# Mutating a nanobody against an HxlR-family regulator

The target is an HxlR-family transcriptional regulator from Bacteroidota.

Target sequence: MATQVKLSSSNAYNLTVLAASCNVNDILKAISPRWKMQILCKISSGTSQFSRLKDLFPTLSDQILGKRLAELVTEELVIKKQVPGTVPLQTSYIATPKGMALMEIMDQLHEWGEKEW

Starting nanobody, numbered sequentially along the chain: EVQLLESGGGEVQPGGSLRLSCAASGFAFSTDQLSWYRQAPGKQREWVSTINADGETVYAESVKGRFTISRDNAKNTLYLQMSSLRAEDTAVYYCAKFDYSTSSSGTIFRMYWGQGTLVTVKP

The two are predicted to dock like this:
Amino acid sequence: MATQVKLSSSNAYNLTVLAASCNVNDILKAISPRWKMQILCKISSGTSQFSRLKDLFPTLSDQILGKRLAELVTEELVIKKQVPGTVPLQTSYIATPKGMALMEIMDQLHEWGEKEW
Amino acid sequence: EVQLLESGGGEVQPGGSLRLSCAASGFAFSTDQLSWYRQAPGKQREWVSTINADGETVYAESVKGRFTISRDNAKNTLYLQMSSLRAEDTAVYYCAKFDYSTSSSGTIFRMYWGQGTLVTVKP
């Protein structure tokens, strides 16, 4: 027998989403900035260094790339690490479990869009 | 075609050690971010550890200090050294990679998984 602490309108954690409806909108606002999810995608796929990310987005200014990376770090979607022994000290980015989970959600959204569009 | 093949699973006593391997082919292994996941019976698959192309690593809190992820780019092989094993570490372990590509049909996001290797820590 399953005791549902969630109301009849929900499955796993859907009640939490309903109770935080402005939170869902805040998430969408946080992921919508231009280039932000594309940068996370490239980091998740293995592109780890600022200079290589610049090469993949040639029209993106260093200032905007830096801003998007700082946002991703602040939101714990990536971790910023210093590469030891480099001069000047180089920075590497690695997707966190939270960032990887978001990319899986984006995969589902992509599949839905391909099917329905 | 991306292929990931795990090995090294088996039975071990609590406190014991195992080393898992993941033989990889079909992609530029040395430039990719690679991960280990696990799935215990009746539970959702959970992330264990990730290593990027530069060798930087992150770990789930439940395994930090006990597990070490590493890679050998010459052998196209990902490793997970597990020590101080506990009953709750019993699971099928998978290596995985995320891939992202753009085609004329749009953007394709894919997680690639191996078939898994079973680790059993006896109670």
């Amino acid at each position: 027998m399953a005791t549902q602490v969630k109301l009849s309108s929900s499955n796993a954690y859907n009640l939490t989403v309903l109770a935080a409806s402005c939170n869902v909108n805040d998430i969408l606002k946080a992921i919508s900035p231009r280039w932000k999810m594309q940068i996370l995608c490239k980091i998740s796929s293995g592109t780890s260094q600022f200079s290589r990310l610049k090469d993949l987005f040639p029209t993106l200014s260093d200032q905007i790339l830096g801003k998007r990376l700082a946002e991703l770090v602040t939101e714990e979607l990536v971790i910023k690490k210093q590469v030891p022994g480099t001069v000047p000290l180089q920075t590497s980015y690695i997707a966190t479990p939270k960032g990887m989970a978001l990319m899986e959600i984006m995969d589902q959204l992509h599949e839905w869009g391909e099917k329905e569009w | 075609e991306v292929q990931l093949l795990e090995s090294g699973g088996g039975e071990v006593q609590p406190g014991g050690s195992l080393r898992l391997s993941c033989a990889a082919s079909g992609f530029a292994f040395s430039t990719d971010q690679l991960s280990w996941y696990r799935q215990a019976p009746g539970k959702q698959r959970e992330w264990v550890s990730t290593i990027n192309a530069d060798g930087e690593t992150v770990y789930a809190e439940s395994v930090k200090g006990r597990f070490t992820i590493s890679r050998d780019n010459a052998k196209n092989t990902l490793y997970l050294q597990m020590s101080s094993l506990r009953a709750e570490d019993t699971a099928v372990y998978y290596c995985a990679k995320f891939d992202y590509s753009t085609s004329s049909s749009g953007t394709i996001f894919r997680m690639y998984w191996g078939q898994g290797t079973l680790v059993t820590v006896k109670p």

All structures and binding effects here come from computation, not measurement.

## 1. Q33L, L34V and I108S

In the binder's CDR1, Gln33 rests against target Ser44, while Leu34 makes no lasting contact. Ile108 in CDR3 grazes target His110. Following these mutations, how does predicted binding compare with that of the parent, the best design so far?

It is worse, so the starting design remains the parent. The variant cannot be placed reliably on the target, and this step cannot single out a culprit.

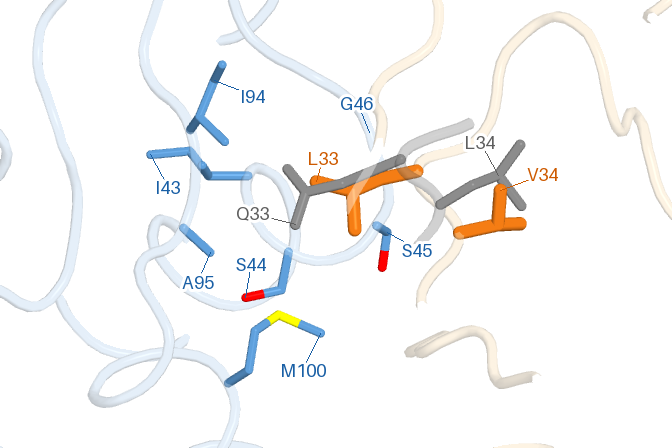
Q33L and L34V near target Ser44, Ile94 and Ala95, with old side chains gray, new ones orange and target residues blue. Each close-up shows one of several predicted models, with close polar atoms joined by dashes; the text goes by what most predictions agree on, which may be fewer bonds.

## 2. N52F

Asn52 in CDR2 hydrogen-bonds to target Ser92 and lies against target Ile94. Suppose it were phenylalanine: would the nanobody become a poorer binder?

Yes, a far poorer one is predicted, with no dependable bound structure, and Asn52 stays. Phenylalanine cannot make the hydrogen bond, and its ring is probably too large for the site.

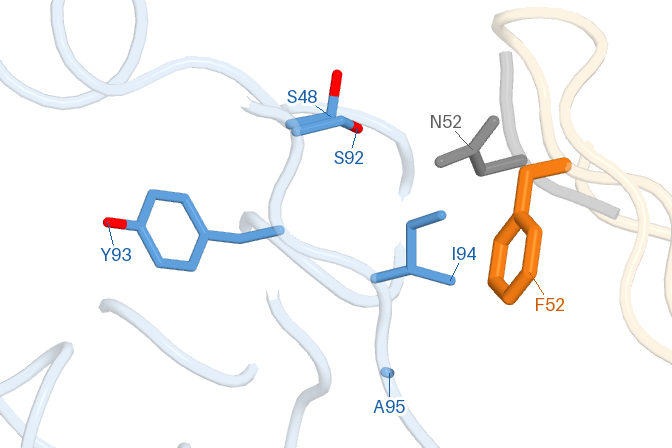
N52F beside target Ser48, Ser92 and Ile94.

## 3. F98Y

Phe98 in CDR3 sits against target Cys41, Ser44 and Met103. Does adding a hydroxyl through F98Y improve binding?

No, predicted binding is about the same, and the parent keeps Phe98. Tyrosine meets the same residues, and binder Tyr100 gains a hydrogen bond to target Lys42. The ring common to both side chains likely does the useful work.

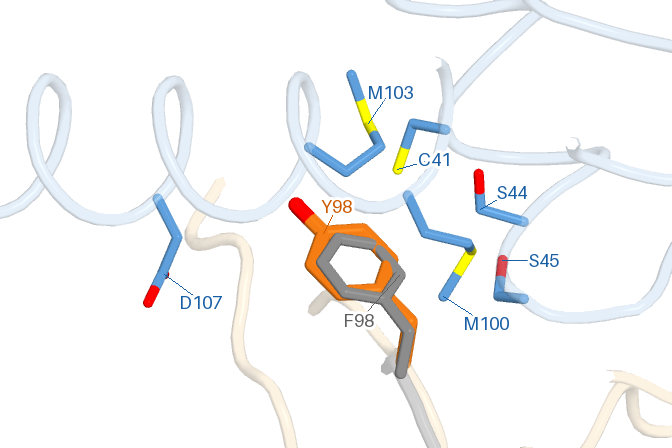
F98Y beside target Cys41, Ser44 and Met103.

## 4. Q33T, F98L and T107Y

Binder Gln33 and Phe98 share target Ser44, and Phe98 also reaches target Cys41 and Met103. Thr107 in CDR3 only brushes target His110. Before these mutations go on an order sheet, should we expect them to hurt binding?

Yes, modelled binding suffers, and all are dropped. The variant's position on the target is uncertain. Losing the amide at 33 or the ring at 98 could matter, but the effects cannot be separated here.

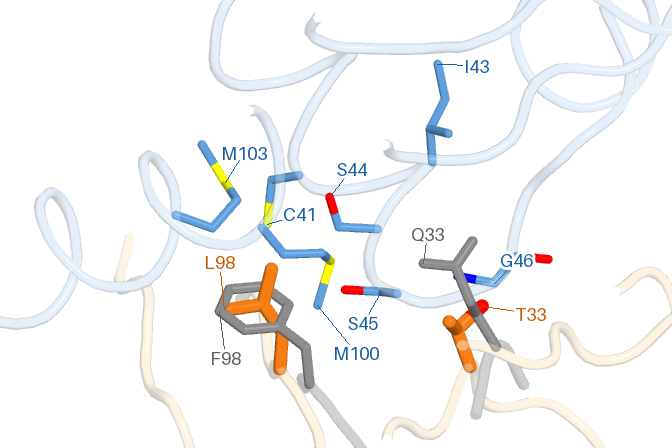
Q33T and F98L near target Cys41, Ser44 and Met103.

## 5. M111H

Met111 in CDR3 makes marginal contact with target Glu104. After M111H, how does the binder compare with its parent?

It is predicted to bind worse, so methionine stays. No trustworthy complex shows why, though a rigid, polar ring may fit poorly where a flexible, nonpolar chain sat.

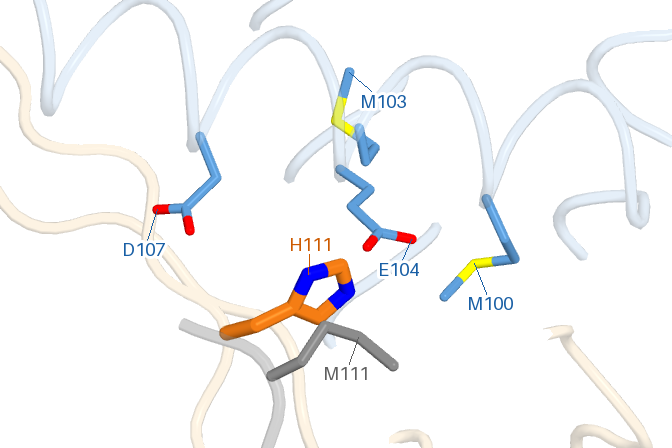
M111H near target Met100, Met103 and Glu104.

## 6. S35L

Ser35 in CDR1 lies just within reach of target Met100. With leucine there, would the nanobody be a poorer binder?

Yes, a poorer one in the prediction, and S35L is set aside. Leucine can pair well with methionine, but this variant has no well-defined binding position. There may be room only for a small side chain.

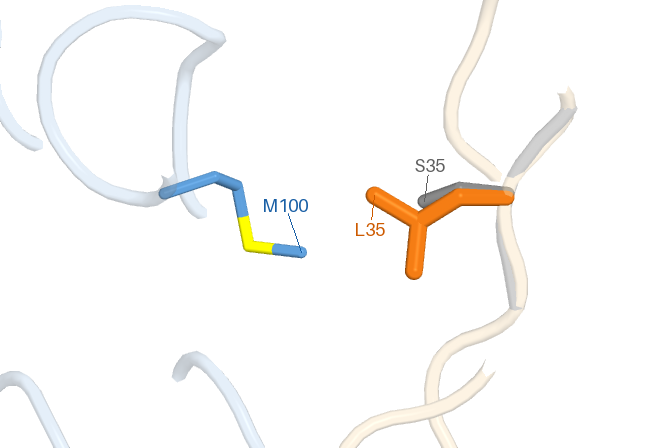
S35L near target Met100, with the variant laid onto the parent's pose.

## 7. Q33Y

This step changes only binder Gln33, the neighbor of target Ser44. Is tyrosine an improvement?

No, it is a large computed regression, and Gln33 remains. The model offers no reliable arrangement for the pair. One plausible reading is that the ring can neither fit glutamine's space nor reproduce its amide chemistry.

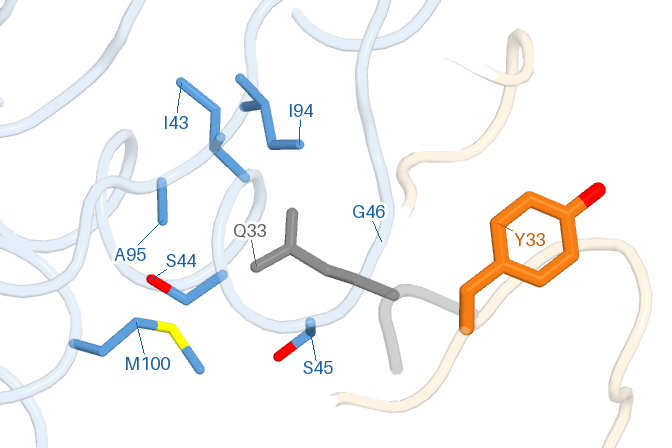
Q33Y overlaid on the parent's pose, near target Ser44, Ile94 and Ala95.

## 8. A53K

Ala53 in CDR2 skims Gly46 in a target loop. If we ordered A53K, would binding be hurt?

Yes, it is expected to suffer, so alanine is kept. The new contacts are too uncertain to read, but a long, charged side chain may be hard to accommodate so near the loop.

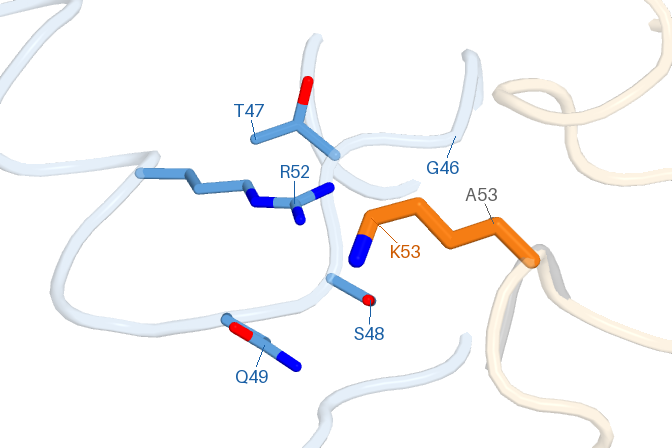
A53K overlaid on the parent's pose, near target Gly46, Ser48 and Arg52.

## 9. I108V

Binder Ile108 has only a glancing contact with target His110. Once it is shortened to valine, how does binding compare?

The two designs are predicted to bind comparably, and the parent is unchanged. Valine settles against target His110 without a clear benefit, which suggests that little depends on this contact.

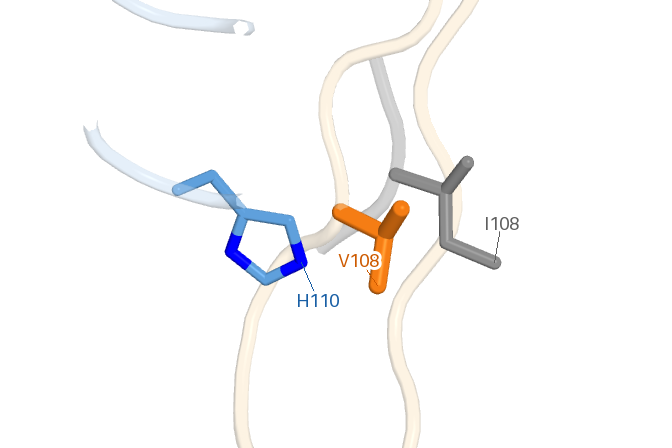
I108V beside target His110.

## 10. Q33V

Suppose binder Gln33, lying against target Ser44, became a compact valine. Would that make a poorer binder?

Yes, the prediction is poorer, with no convincing placement, and glutamine stays. Since both a smaller and a larger replacement lose ground, bulk alone seems an incomplete explanation. Glutamine's reach and polar tip probably matter.

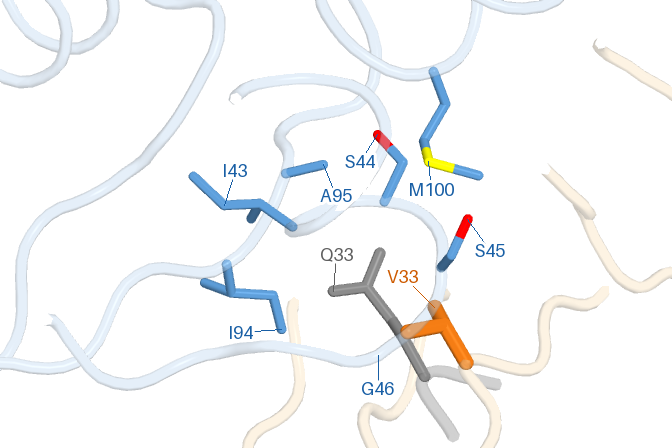
Q33V near target Ser44, Ile94 and Ala95.

## 11. E56V

Glu56 in CDR2 leans on Lys81 in a target strand. Does E56V represent an improvement?

Yes, a large predicted improvement, and this variant becomes the parent. Val56 still meets target Lys81. Binder Asp54 gains packing against target Val83 and Ser92, and binder Gln33 gains a hydrogen bond to the backbone of target Ala95. Meanwhile, binder Phe98 loses touch with target Cys41, and binder Arg110 loses its salt bridge to target Glu111.

Glutamate beside lysine looks attractive, but their modelled contact is packing, not a salt bridge. Valine probably suits lysine's hydrocarbon stem and costs less to remove from water.

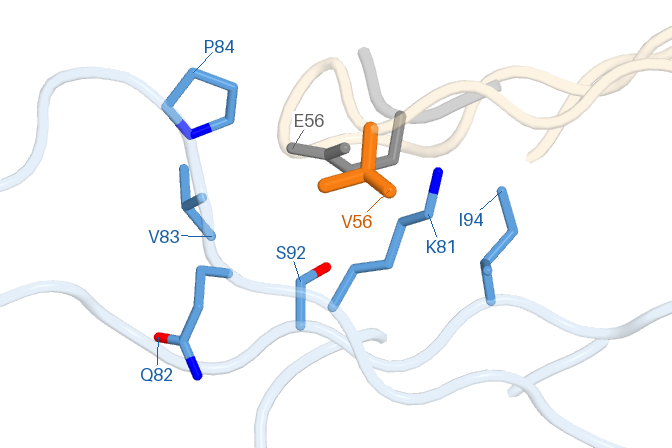
E56V beside target Lys81, Val83 and Ile94.

## 12. N52Q

Binder Asn52 now hydrogen-bonds to the target at Ser92 and the Tyr93 backbone, and contacts its Ile94. Before ordering the slightly longer glutamine, should we expect harm?

Yes, computed binding suffers greatly, and Asn52 is retained. Gln52 bonds to the backbones of target Ile43 and Tyr93 and touches target Gly46, Ser48 and Ile94, but the bond to target Ser92 is gone. Binder Asp54 also loses its hydrogen bond to target Gln49 and its packing against target Val83 and Ser92. The extra length likely disturbs a closely fitted polar network.

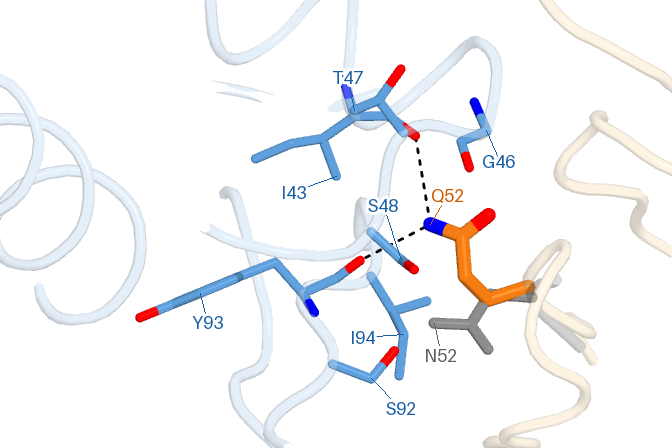
N52Q among target Ile43, Ser48, Ser92 and Tyr93.

## 13. V56Y

Binder Val56 rests on target Lys81. Following V56Y, how does the nanobody compare with the parent?

It is predicted to bind far worse, so valine stays. Tyrosine spreads over target Lys81, Gln82, Val83, Pro84 and Ser92, hydrogen-bonding to the backbones of Gln82 and Val83, while binder Asp54 loses contact with target Val83. The added contacts do not explain the drop, although the ring may crowd CDR2 out of its preferred fit.

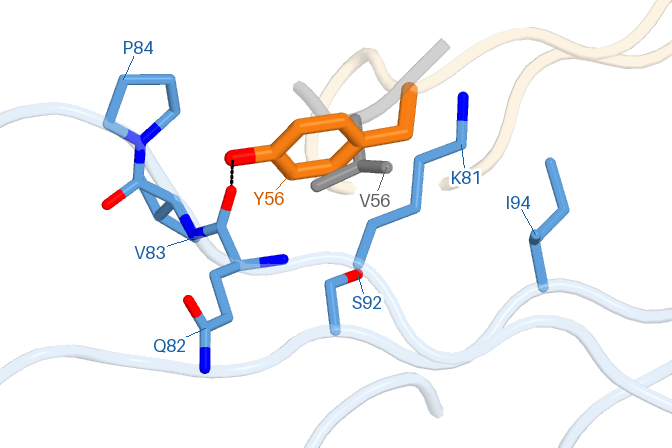
V56Y beside target Lys81, Gln82, Val83 and Pro84.

## 14. D32Y, T50I and D54S

Asp32 in CDR1 grazes target Ser45 and Gly46, and Thr50 in CDR2 contacts target Ile94. Binder Asp54 hydrogen-bonds to target Ser48, Gln49 and Ser92 and also reaches target Val83. With all three replaced, would the binder be poorer?

Yes, far poorer in the model, and none is kept. Tyr32 lies against target Ser45 and Ile50 still meets target Ile94, but Ser54 retains only the bond to target Ser48. Binder Gln33 trades its bond to target Ala95 for a backbone bond with target Ser45, and binder Phe109 gains contact with target Met103. Losing the Asp54 network is a plausible cause, though D54S is not tested alone.

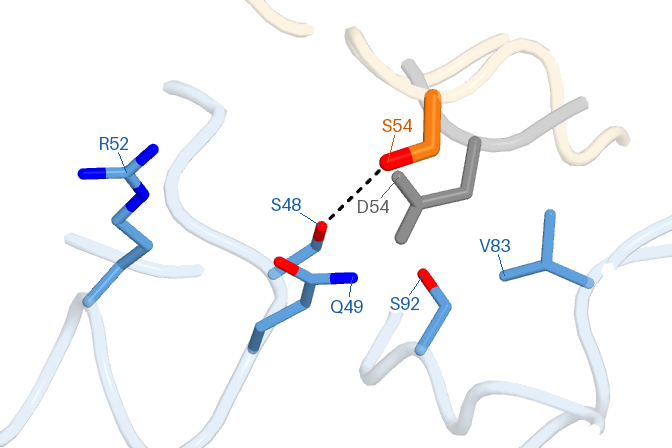
D54S near target Ser48, Gln49 and Ser92.

## 15. D99L

Asp99 in CDR3 scarcely reaches target Ser45. Is D99L an improvement?

Yes, predicted binding improves, and Leu99 joins Val56 in the parent. Leucine makes no persistent target contact, so the contacts leave this gain unexplained. Removing a charge near the interface or altering the loop's shape might contribute.

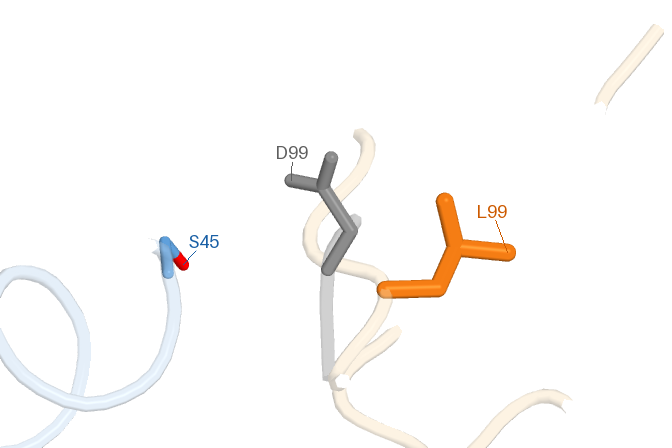
D99L near target Ser45.

## 16. D32S, I108Y and F109M

Binder Asp32 brushes target Ser45 and Gly46, and binder Ile108 now grazes target Asp107. Phe109 in CDR3 lies on the target's helical Met103, Met106 and Asp107, with a backbone hydrogen bond to the last. Would ordering these mutations together cost us binding?

No, they are predicted to help, and all pass into the parent. Ser32 and Tyr108 remain marginal contacts. Met109 exchanges target Met103 for Cys41 and keeps the other interactions. Binder Lys97 gains a hydrogen bond to the backbone of target Ser45, while binder Phe98 regains target Cys41 and binder Arg110 its salt bridge to target Glu111. A flexible methionine may let CDR3 settle better, but the credit belongs to the set.

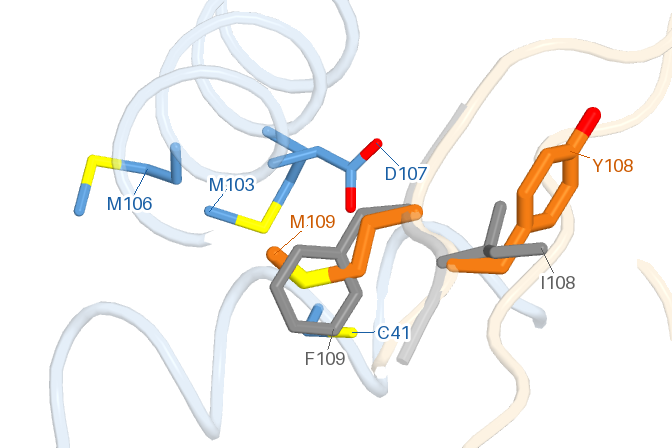
F109M and I108Y near target Cys41, Met103, Met106 and Asp107.

## 17. V56A

Binder Val56 now contacts both Lys81 and Val83 of the target. After trimming it to alanine, how does binding compare?

It is computed to be worse, and Val56 stays. Alanine loses both partners and touches target Ile94 instead. It is probably too short to fill the space that valine occupies.

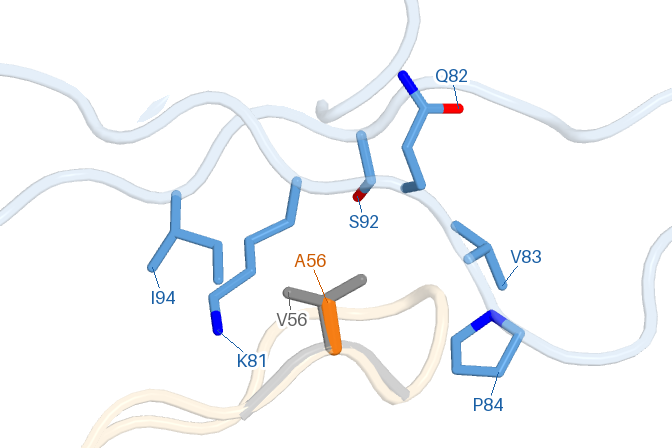
V56A near target Lys81, Val83 and Ile94.

## 18. Y108R

Binder Tyr108 only lightly touches target Asp107. Suppose arginine took its place: would the nanobody bind more poorly?

No, it is predicted to be about as good as before, and the parent keeps Tyr108. Arginine forms salt bridges with target Asp107 and Glu111. Their benefit may be offset by the cost of shedding water and immobilizing a long side chain.

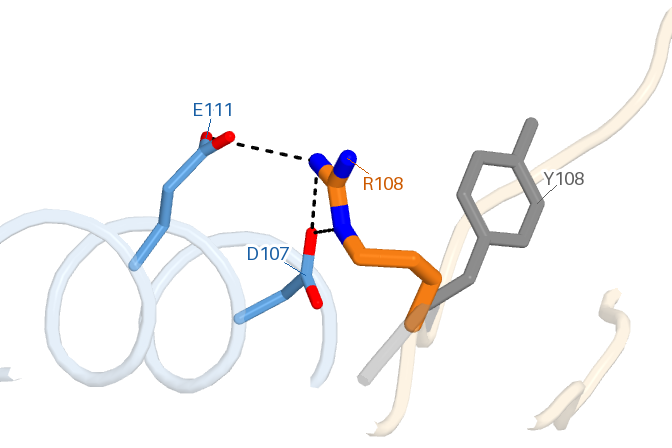
Y108R beside target Asp107 and Glu111.

## What this target wants from a binder

The best design overall comes from step 16. It carries D32S, E56V, D99L, I108Y and F109M, has a confidently modelled interface, and is predicted to bind far better than the start.

Final sequence: EVQLLESGGGEVQPGGSLRLSCAASGFAFSTSQLSWYRQAPGKQREWVSTINADGVTVYAESVKGRFTISRDNAKNTLYLQMSSLRAEDTAVYYCAKFLYSTSSSGTYMRMYWGQGTLVTVKP

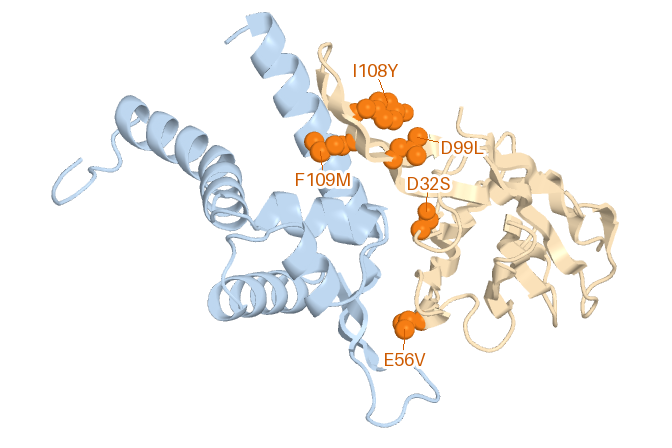
The final complex, with the target pale blue, the binder pale orange and side chains that differ from the start as orange spheres.

In CDR2, the predictions favor short polar side chains at Asn52 and Asp54, which between them hydrogen-bond to target Ser48, Gln49, Ser92 and the Tyr93 backbone. Beside them they favor a compact hydrophobic residue, Val56, against target Lys81 and Val83. Binder Thr50 and Val58 cover target Ile94, the backbone of binder Thr57 bonds to target Lys81, and framework Trp47 rests on target Pro97. In CDR1, they favor Gln33, which hydrogen-bonds to the backbone of target Ala95.

Against the target's helices, the favored CDR3 is largely hydrophobic. Aromatic Phe98 and Tyr100 and flexible Met109 gather around target Cys41, and binder Met111 lies on target Met100 and Glu104. Binder Arg110 pairs with target Asp107 and Glu111, and binder Lys97 bonds to the backbone of target Ser45. Leucine is preferred to aspartate at binder position 99, while position 108 tolerates varied chemistry.

The predictions argue against enlarging binder residues 35, 52 or 53, replacing Gln33 with a hydrophobic or aromatic residue, putting histidine at 111, or using glutamate, tyrosine or alanine at 56. They also caution against judging a mutation by the contacts it adds, since a side chain that fits and preserves its neighbors' interactions can fare much better than one that touches more of the target.